User: I'm looking at a 90-residue minibinder against HTH-type transcriptional regulator SarZ from Peptostreptococcus, a DNA-binding protein. How does the starting design sit on it?
Target sequence: MKNQDKNLYYAISRTINMIQRDAEKIFSKYDLTRGQFSIMEVLHKNGESSIGNVQETILMTGGNIPVIVNNLIKKGLLVRKQDEADRRRYLLSLTDAGNNLISKVIPEHDALIKEFFSSVGSNEKNTLINIFNDLSAK
Starting binder sequence: DEERDEDEAELEEVVRLAQSLQALSPARPSRDGAGSPGSASEAADELFNLYFRVDELADRNADSDDEDFRELLRRLQYQLQRFFFFYFRR

The two are predicted to dock like this:
């Protein structure tokens, strides 16, 4: 294994650990886990969705998606209702409380990400995005 | 009692449906969604539905003195959670 490859691996690992740790401080301030935030963010962006659509959209590998959704419902942040067009499935949506909460969290999360990458130039960001997209497509 | 018989019938139906979904896996190369009604998205919806039906049964029976039935519901809910996790992790 090349020294450079291992150094790149560690640099990536440290970087993602740092931003995730800071993001989790934001989520915990609002009594949310990372998984809960991710599901609420998808529903905020896309609106009413089935759990299958949420799973396809969510960027994290949340293995406990049904549990996370159920907990959010029990917290009064999501509701589910039967899909009138396909009664074999249910649609998820944010409650008013869920919308109010996620509308506060998203801007703080966006600001964290913007500040974290503020020292990286636009061309460098595009290069990194292309590299990581190519690597993850394998 | 009669409410208990209905809950047992519901449980049997959930198990039957879960077994039907499990029989399609991993023989579901159509997890990529090639024309099957059991596309990955649709299968996730069906499993989620079953998970919530068991959760409702568990809530209704939380105070039941039938510990075996309560434990069966907890085990089934855990099995559905694991099936969802394992099946859709890819």
């Amino acid at each position: 294994m090349k020294n450079q490859d291992k150094n790149l691996y560690y640099a990536i690992s440290r970087t993602i650990n740092m931003i995730q740790r800071d993001a989790e401080k934001i989520f915990s301030k609002y009594d949310l886990t990372r998984g809960q935030f991710s599901i609420m963010e998808v529903l905020h962006k896309n609106g009413e969705s089935s759990i299958g659509n949420v799973q396809e959209t969510i960027l994290m590998t949340g293995g406990n998606i049904p549990v996370i959704v159920n907990n959010l419902i029990k917290k009064g942040l999501l509701v589910r209702k039967q899909d009138e067009a396909d009664r074999r499935r249910y649609l998820l949506s944010l409650t008013d409380a869920g919308n109010n909460l996620i509308s506060k969290v998203i801007p703080e999360h966006d600001a964290l990400i913007k500040e974290f990458f503020s020292s990286v130039g636009s061309n460098e960001k595009n290069t990194l995005i292309n590299i990581f997209n190519d690597l993850s497509a394998k | 009692d009669e409410e208990r018989d209905e809950d047992e019938a519901e449980l049997e139906e959930v198990v039957r449906l879960a077994q039907s979904l499990q029989a399609l896996s991993p023989a579901r190369p159509s997890r990529d969604g090639a024309g099957s009604p059991g596309s990955a998205s649709e299968a996730a919806d069906e499993l989620f539905n079953l998970y919530f039906r068991v959760d409702e049964l568990a809530d209704r029976n939380a105070d039941s003195d039938d510990e075996d039935f309560r434990e069966l519901l907890r085990r089934l809910q855990y099995q559905l959670q694991r099936f969802f996790f394992f099946y859709f992790r890819r």

Reply: Helix 2 of the binder does most of the work and helix 3 supports it. The binder's F48 packs on the target's I51, P66, V69 and R80, F52 lies against N70, I73 and R80, and Y51 covers P66, V67 and N70. Around them sit charged and polar contacts: D45 hydrogen-bonds to the backbone of I51 and G52, D55 pairs with K74, and E42 pairs with R88. On helix 3, F84 packs on Q55 and P66, while Q81 hydrogen-bonds to N64. So the target offers an oily patch with a largely basic rim. The structures and the binding outcomes here are all computed estimates from predicted interfaces; none of it has been measured.

User: Choose one label for A44P/N49E/F88L: beneficial, detrimental, or neutral.

Reply: Detrimental, by prediction, so the starting design remains the parent sequence. There, A44 on helix 2 only grazes the target's I51 and G52, N49 packs on Y90, and F88 on helix 3 packs on Q55 and hydrogen-bonds to it through its backbone. The model finds no dependable placement for the mutated side chains. Proline tends to disrupt a helix, which may contribute, but the three mutations arrive together and none can be singled out.

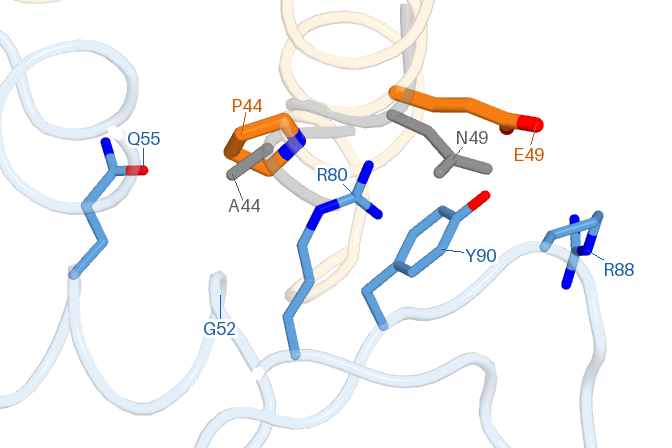
N49E and A44P in close-up, with the old side chains gray, the new ones orange and the target's G52, Q55, R80, R88 and Y90 blue. Throughout, dashed lines are the polar contacts of just the one model drawn; a bond that most other predictions lack is treated as absent in the text.

User: I would like to ask, if you don't mind, whether F84W is bad news for the binding of the binder.

Reply: No, neither good nor bad: predicted binding is about equal, and the parent sequence stays. F84, on helix 3, packs on the target's Q55 and P66. W84 keeps P66 and swaps Q55 for I51 and I65. Elsewhere, the binder's E42 loses its salt bridge with R88. Perhaps the tryptophan's larger oily surface makes up for that lost charge pair.

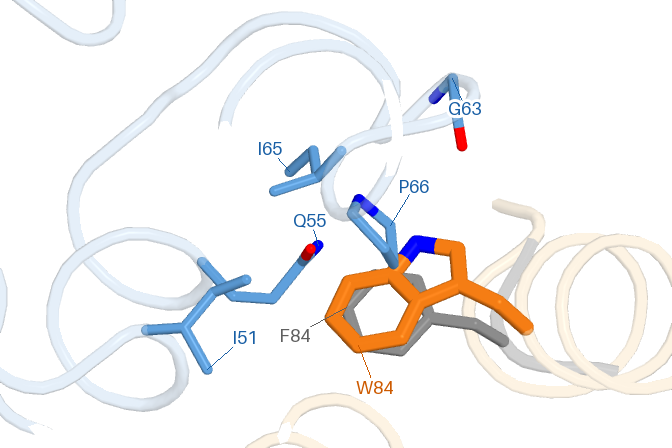
F84W beside the target's I51, Q55, G63, I65 and P66.

User: Tell me whether E42D/F52K/E56W leaves the binder binding the target better or worse than the parent sequence.

Reply: Worse, according to the predictions, and the parent sequence is kept. All three positions are on helix 2. E42 pairs with the target's R88 but also sits near D86, which has the same charge. F52 packs on N70, I73 and R80, and E56 only brushes R80. The new side chains can't be placed reliably. K52 would bring a positive charge towards the positive R80, a plausible part of the problem, though the mutations aren't tested separately.

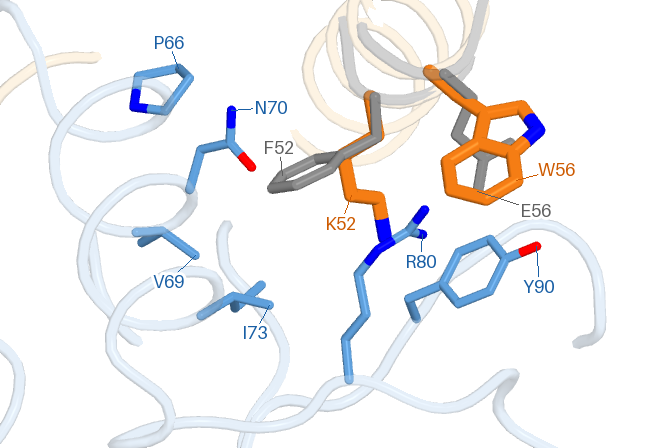
F52K and E56W laid onto the earlier design's pose, near the target's P66, V69, N70, I73, R80 and Y90.

User: Choose one label for A40R/D55V/F84W: beneficial, detrimental, or neutral.

Reply: Beneficial, as predicted, and this design becomes the parent sequence. On helix 2, position 40 has no steady target contact before or after. D55 gives up its hydrogen bond to the target's N70 and its salt bridge with K74, and V55 packs on N70 instead. W84, on helix 3, packs on I65 and P66. D45 gains packing on I51, while E42 loses R88 and Y51 loses N70. F84W alone came out about even, so the gain probably needs more than the tryptophan, but the contacts don't show what.

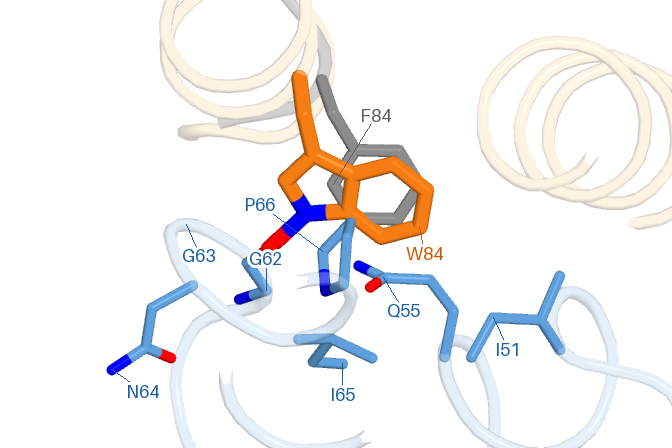
F84W beside the target's I51, Q55, G62, G63, N64, I65 and P66.

User: I would like to ask whether F48R/F52Y/V55A, made in that new parent sequence, is bad news for the binding of the binder.

Reply: Yes, very bad news: the design is predicted to bind far worse, and the parent sequence stands. F48 is in the middle of helix 2, packed on the target's I51, P66, V69 and L92. F52 covers V69, N70, I73 and R80, and V55 touches N70. No trustworthy pose emerges for the replacements. R48 would put a charge where the target is mostly oily, which likely hurts, but the individual effects aren't separated.

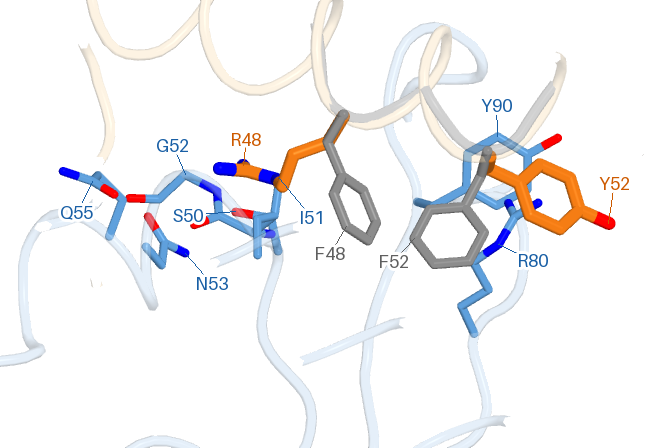
F48R and F52Y laid onto the earlier design's pose, near the target's S50, I51, G52, N53, Q55, R80 and Y90.

User: Tell me whether P37G/D45L/F52Y leaves the binder binding better or worse than the parent sequence.

Reply: Far worse, in the predictions, so nothing is carried forward. P37, early in helix 2, lightly touches the target's E56. D45 does more: its side chain hydrogen-bonds to the backbone of I51 and G52 and packs on I51 and R89. F52 packs on V69, N70, I73 and R80. The modelled interface is too uncertain to read new contacts. Leucine can't make D45's hydrogen bonds, a likely cost, but the blame can't be divided among the three.

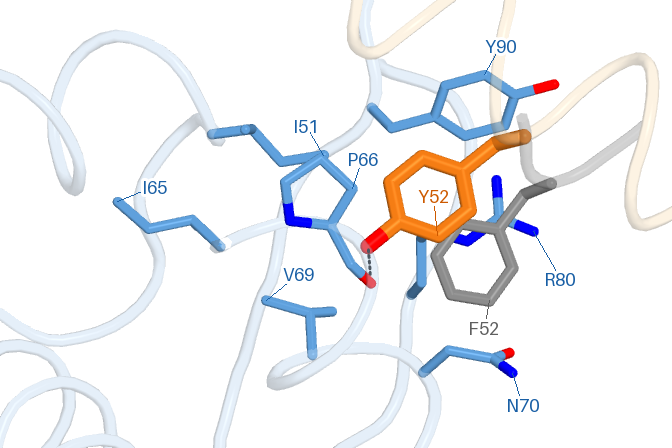
F52Y beside the target's I51, I65, P66, V69, N70, R80 and Y90.

User: Choose one label for N49F: beneficial, detrimental, or neutral.

Reply: Neutral, by prediction, and the parent sequence is unchanged. N49, on helix 2, packs only on the target's Y90; F49 keeps Y90 and adds Q82, R88 and R89. D45 gains a hydrogen bond to S50 and a salt bridge with R89, and F52 reaches Y90. Against that, D45 no longer packs on I51, nor V55 on N70. The contacts look richer overall, so they don't really explain the even result.

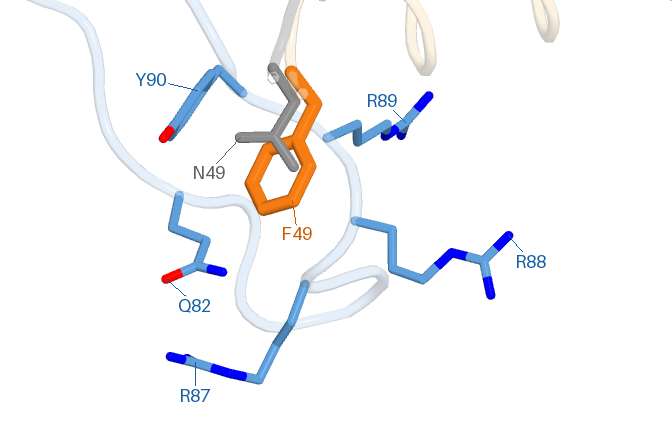
N49F beside the target's Q82, R87, R88, R89 and Y90.

User: I would like to ask whether F52M is bad news for the binding of the binder.

Reply: No, it's good news: predicted binding improves, and F52M joins the parent sequence. Because the mutation is made alone, the credit is its own. F52 packs on the target's V69, N70, I73 and R80, whereas M52 keeps only N70 and R80. Fewer contacts with a better outcome is not something the contact list explains. Methionine is slimmer and more flexible than phenylalanine, so it may simply fit this spot more easily.

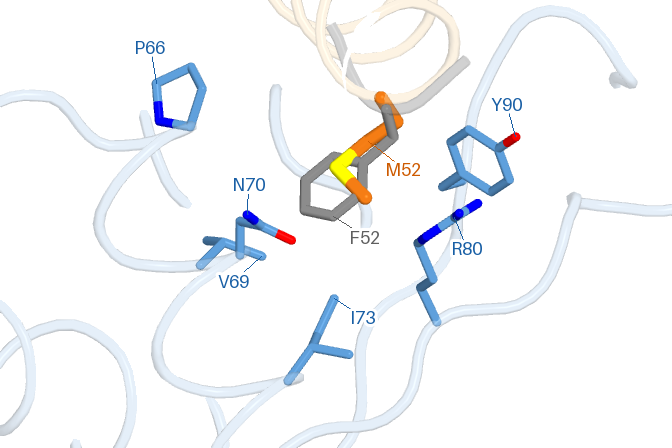
F52M beside the target's P66, V69, N70, I73, R80 and Y90.

User: Tell me whether F48L leaves the binder binding better or worse than the parent sequence.

Reply: Worse, by prediction, and F48 stays. The phenylalanine packs on the target's I51, P66, V69, Y90 and L92; the leucine holds the first three and loses Y90 and L92. Contacts also vanish nearby: S41 with the target's E56, D45 with R89, and the salt bridge between the binder's own E56 and the target's R80. The smaller side chain probably covers less of the oily patch.

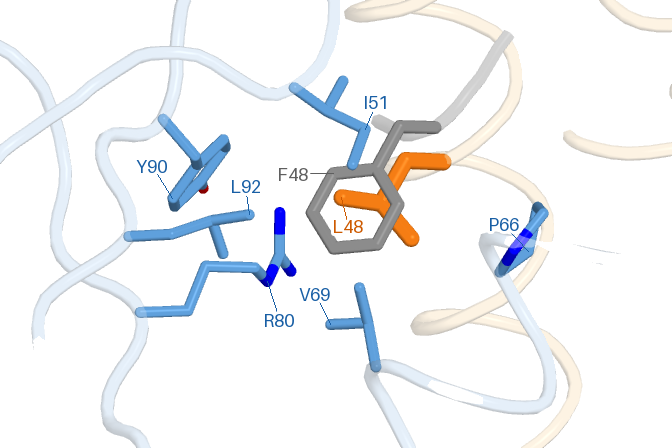
F48L beside the target's I51, P66, V69, R80, Y90 and L92.

User: Choose one label for R89N: beneficial, detrimental, or neutral.

Reply: Neutral, the predictions say, so the parent sequence keeps R89. This residue is in the loop after helix 3 and has no steady contact with the target. The N89 side chain does gain a hydrogen bond to the backbone of the target's G63. One polar contact at the edge of an interface may add little.

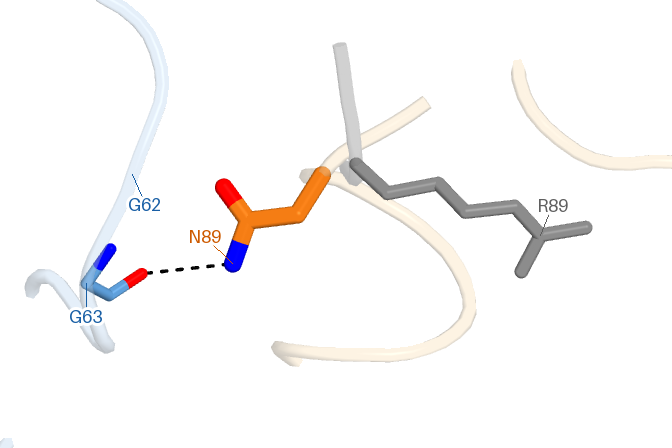
R89N beside the target's G62 and G63.

User: I would like to ask whether S41D/A44N/R90K is bad news for the binding of the binder.

Reply: Yes, it's bad news, with binding predicted to be far worse; the parent sequence stays. On helix 2, S41 packs on the target's G52 and E56, and A44 skims I51, G52 and Q55. In the tail loop, the R90 side chain hydrogen-bonds to the backbone of Q55. None of the new side chains gets a pose worth reading. D41 would set a negative charge near the target's negative E56, a reasonable suspect, but only as one of three.

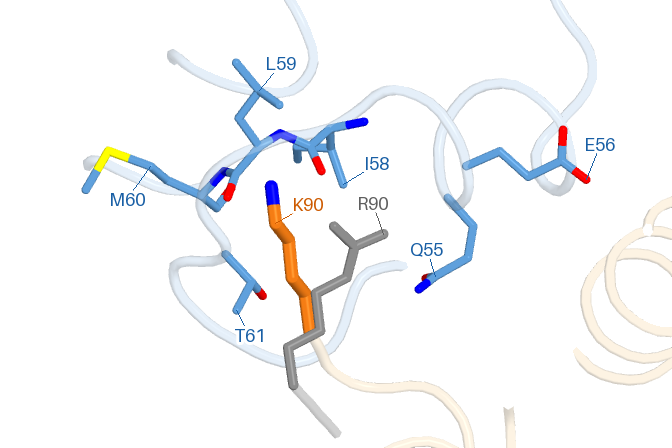
R90K laid onto the earlier design's pose, near the target's Q55, E56, I58, L59, M60 and T61.

User: Tell me whether S41I/N49F/E56D leaves the binder binding better or worse than the parent sequence.

Reply: Better, as predicted, and this design is the new parent sequence. All three mutations are on helix 2. I41 packs on the target's G52, N53 and E56, adding N53 to what S41 touches. F49 covers R88, R89 and Y90, and D56 keeps the salt bridge with R80. R40 now pairs with the target's E56, D45 pairs with R89, and W84 hydrogen-bonds to Q55, while Y51 loses V67. The extra oily surface may help, but N49F alone came out even in an earlier parent, so the gain belongs to the set.

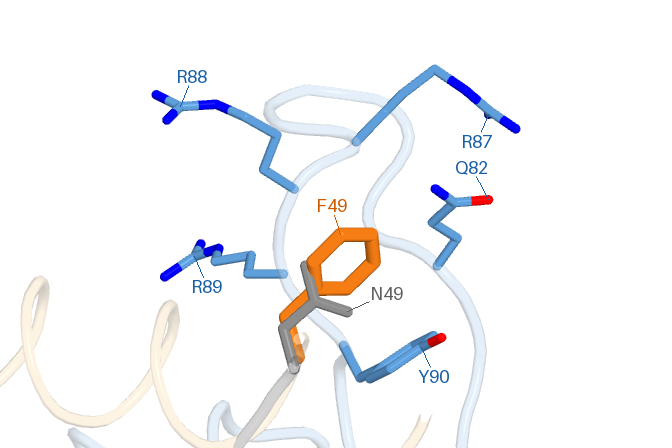
N49F beside the target's Q82, R87, R88, R89 and Y90.

User: Choose one label for M52L/F85M/F88Q: beneficial, detrimental, or neutral.

Reply: Detrimental, and strongly so in the predictions; the parent sequence holds. M52, on helix 2, packs on the target's N70, R80 and Y90. On helix 3, F85 just reaches N64 and F88 packs on Q55. The mutated interface can't be modelled with confidence. Glutamine gives up the aromatic surface at position 88, which may matter, though the trio can't be untangled.

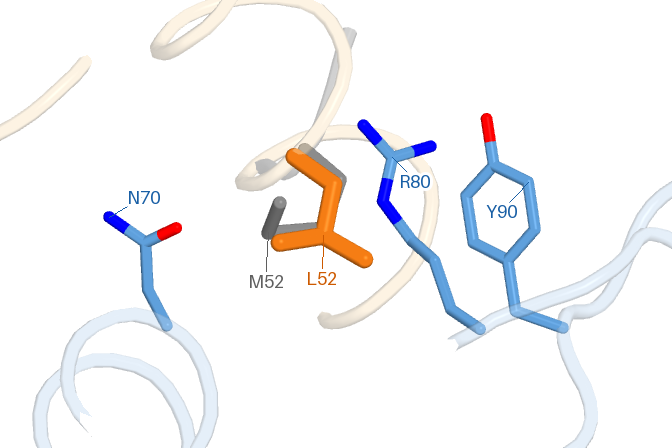
M52L laid onto the earlier design's pose, near the target's N70, R80 and Y90.

User: I would like to ask whether V54A/Q81L/F85N is bad news for the binding of the binder.

Reply: No, it's good news: binding is predicted to be better, and the design becomes the parent sequence. Position 54, on helix 2, has no steady target contact either way. On helix 3, Q81 packs on the target's V67 and hydrogen-bonds to N64 through its backbone; L81 packs on P66 and V67 instead. F85 barely meets N64, whereas N85 hydrogen-bonds to it. W84 loses its hydrogen bond to Q55. A better match of oily with oily and polar with polar is a fair inference, with the credit shared.

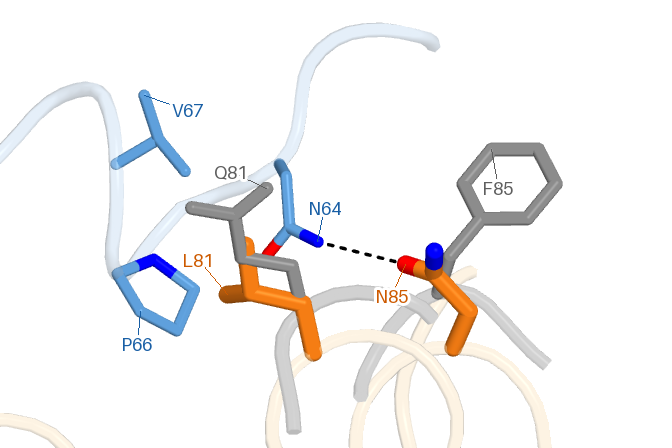
Q81L and F85N beside the target's N64, P66 and V67.

User: Tell me whether D45G/W84N/F88L leaves the binder binding better or worse than the parent sequence.

Reply: Worse, by a large predicted margin, so the parent sequence is kept. D45 hydrogen-bonds to the target's S50 and to the backbone of G52, and forms a salt bridge with R89. W84 packs on I51, Q55, I65 and P66, and F88 hydrogen-bonds to Q55 through its backbone. The new residues have no reliable pose. Glycine has no side chain to replace D45's contacts, and that probably costs something, but the three losses come as one.

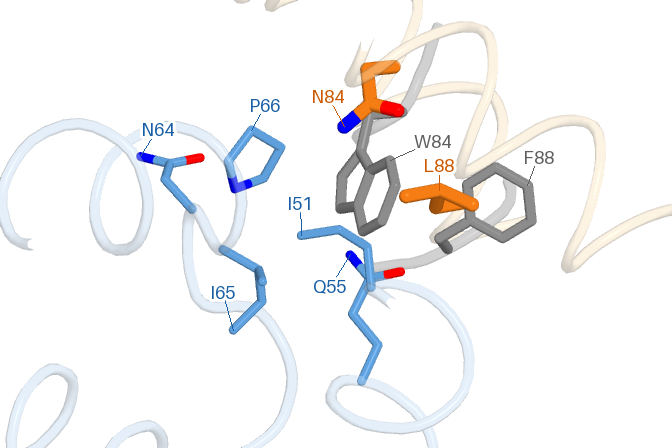
W84N and F88L beside the target's I51, Q55, N64, I65 and P66.

User: Choose one label for L17D/F48L/M52L: beneficial, detrimental, or neutral.

Reply: Neutral, by prediction, and the parent sequence stays. Position 17, on helix 1, doesn't steadily touch the target in either form. L48 keeps the target's I51, P66, V69 and L92 and loses only Y90. L52 holds the same N70, R80 and Y90 as M52. D45 gains a hydrogen bond to the backbone of I51, and D59 gains a salt bridge with K74. Those gains may offset the smaller side chain at 48.

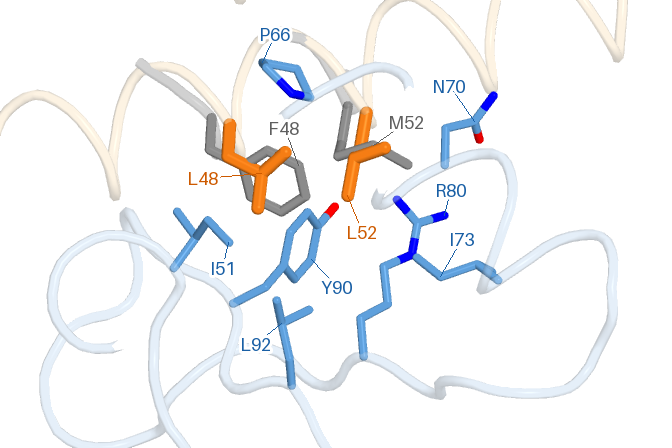
F48L and M52L beside the target's I51, P66, N70, I73, R80, Y90 and L92.

User: I would like to ask whether G33E/P37K/F48L is bad news for the binding of the binder.

Reply: No, neither good nor bad; predicted binding is about equal, and the parent sequence is retained. Position 33 is in a loop without steady target contact in either form. K37 packs on the target's E56, which P37 barely meets, and their opposite charges should suit each other. L48 again loses Y90 but keeps I51, P66, V69 and L92, and D45 gains a hydrogen bond to the backbone of I51.

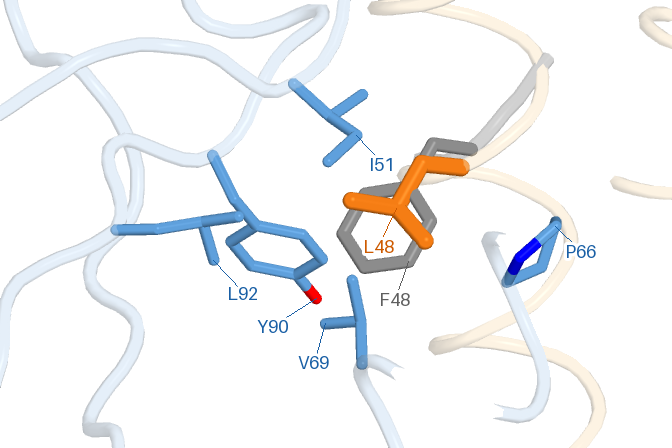
F48L beside the target's I51, P66, V69, Y90 and L92.

User: Which design is the best overall, and how does it compare with the start?

Reply: The V54A/Q81L/F85N design, which also carries the earlier gains. It is predicted to bind far better than the starting design, through an interface modelled with confidence.
Best binder sequence: DEERDEDEAELEEVVRLAQSLQALSPARPSRDGAGSPGSRIEAADELFFLYMRAVDLADRNADSDDEDFRELLRRLQYQLLRFWNFYFRR

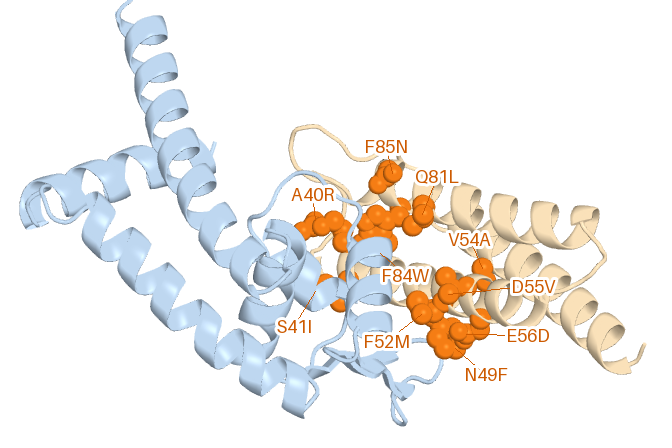
The whole final complex, with the target pale blue, the binder pale orange and the side chains that differ from the start shown as orange spheres.

User: So what does this target want from a binder?

Reply: The predictions favor an oily stripe along helix 2, backed by helix 3 and edged with charges that answer the target's own. Position 48 wants a large oily side chain against I51, P66, V69 and L92. Phenylalanine is the safer choice: leucine alone is predicted worse, yet comes out even in two later combinations. Position 52 suits methionine, the one gain isolated to a single mutation. Leucine there is even in one set and part of a poor one, while lysine and tyrosine appear only in sets that lose.

On helix 3, tryptophan at 84 and leucine at 81 suit the oily ground around P66, and asparagine at 85 suits N64. Tryptophan alone is merely even, and the other two are tested only together. Phenylalanine at 88 is best left alone, since every set that changes it does worse.

Around the rim, keep an acid at 45 for R89 and the nearby backbone; both sets that remove it fall far behind. An acid at 56 can pair with R80. Isoleucine at 41 and phenylalanine at 49 belong to a winning set, though the phenylalanine alone is neutral.

What to avoid, with the doubt that grouped mutations leave, is a charge in the oily centre, an acid at 41 near the target's E56, and proline within helix 2 at 44. A longer contact list is no guarantee either: F52M loses contacts and is still predicted to bind better.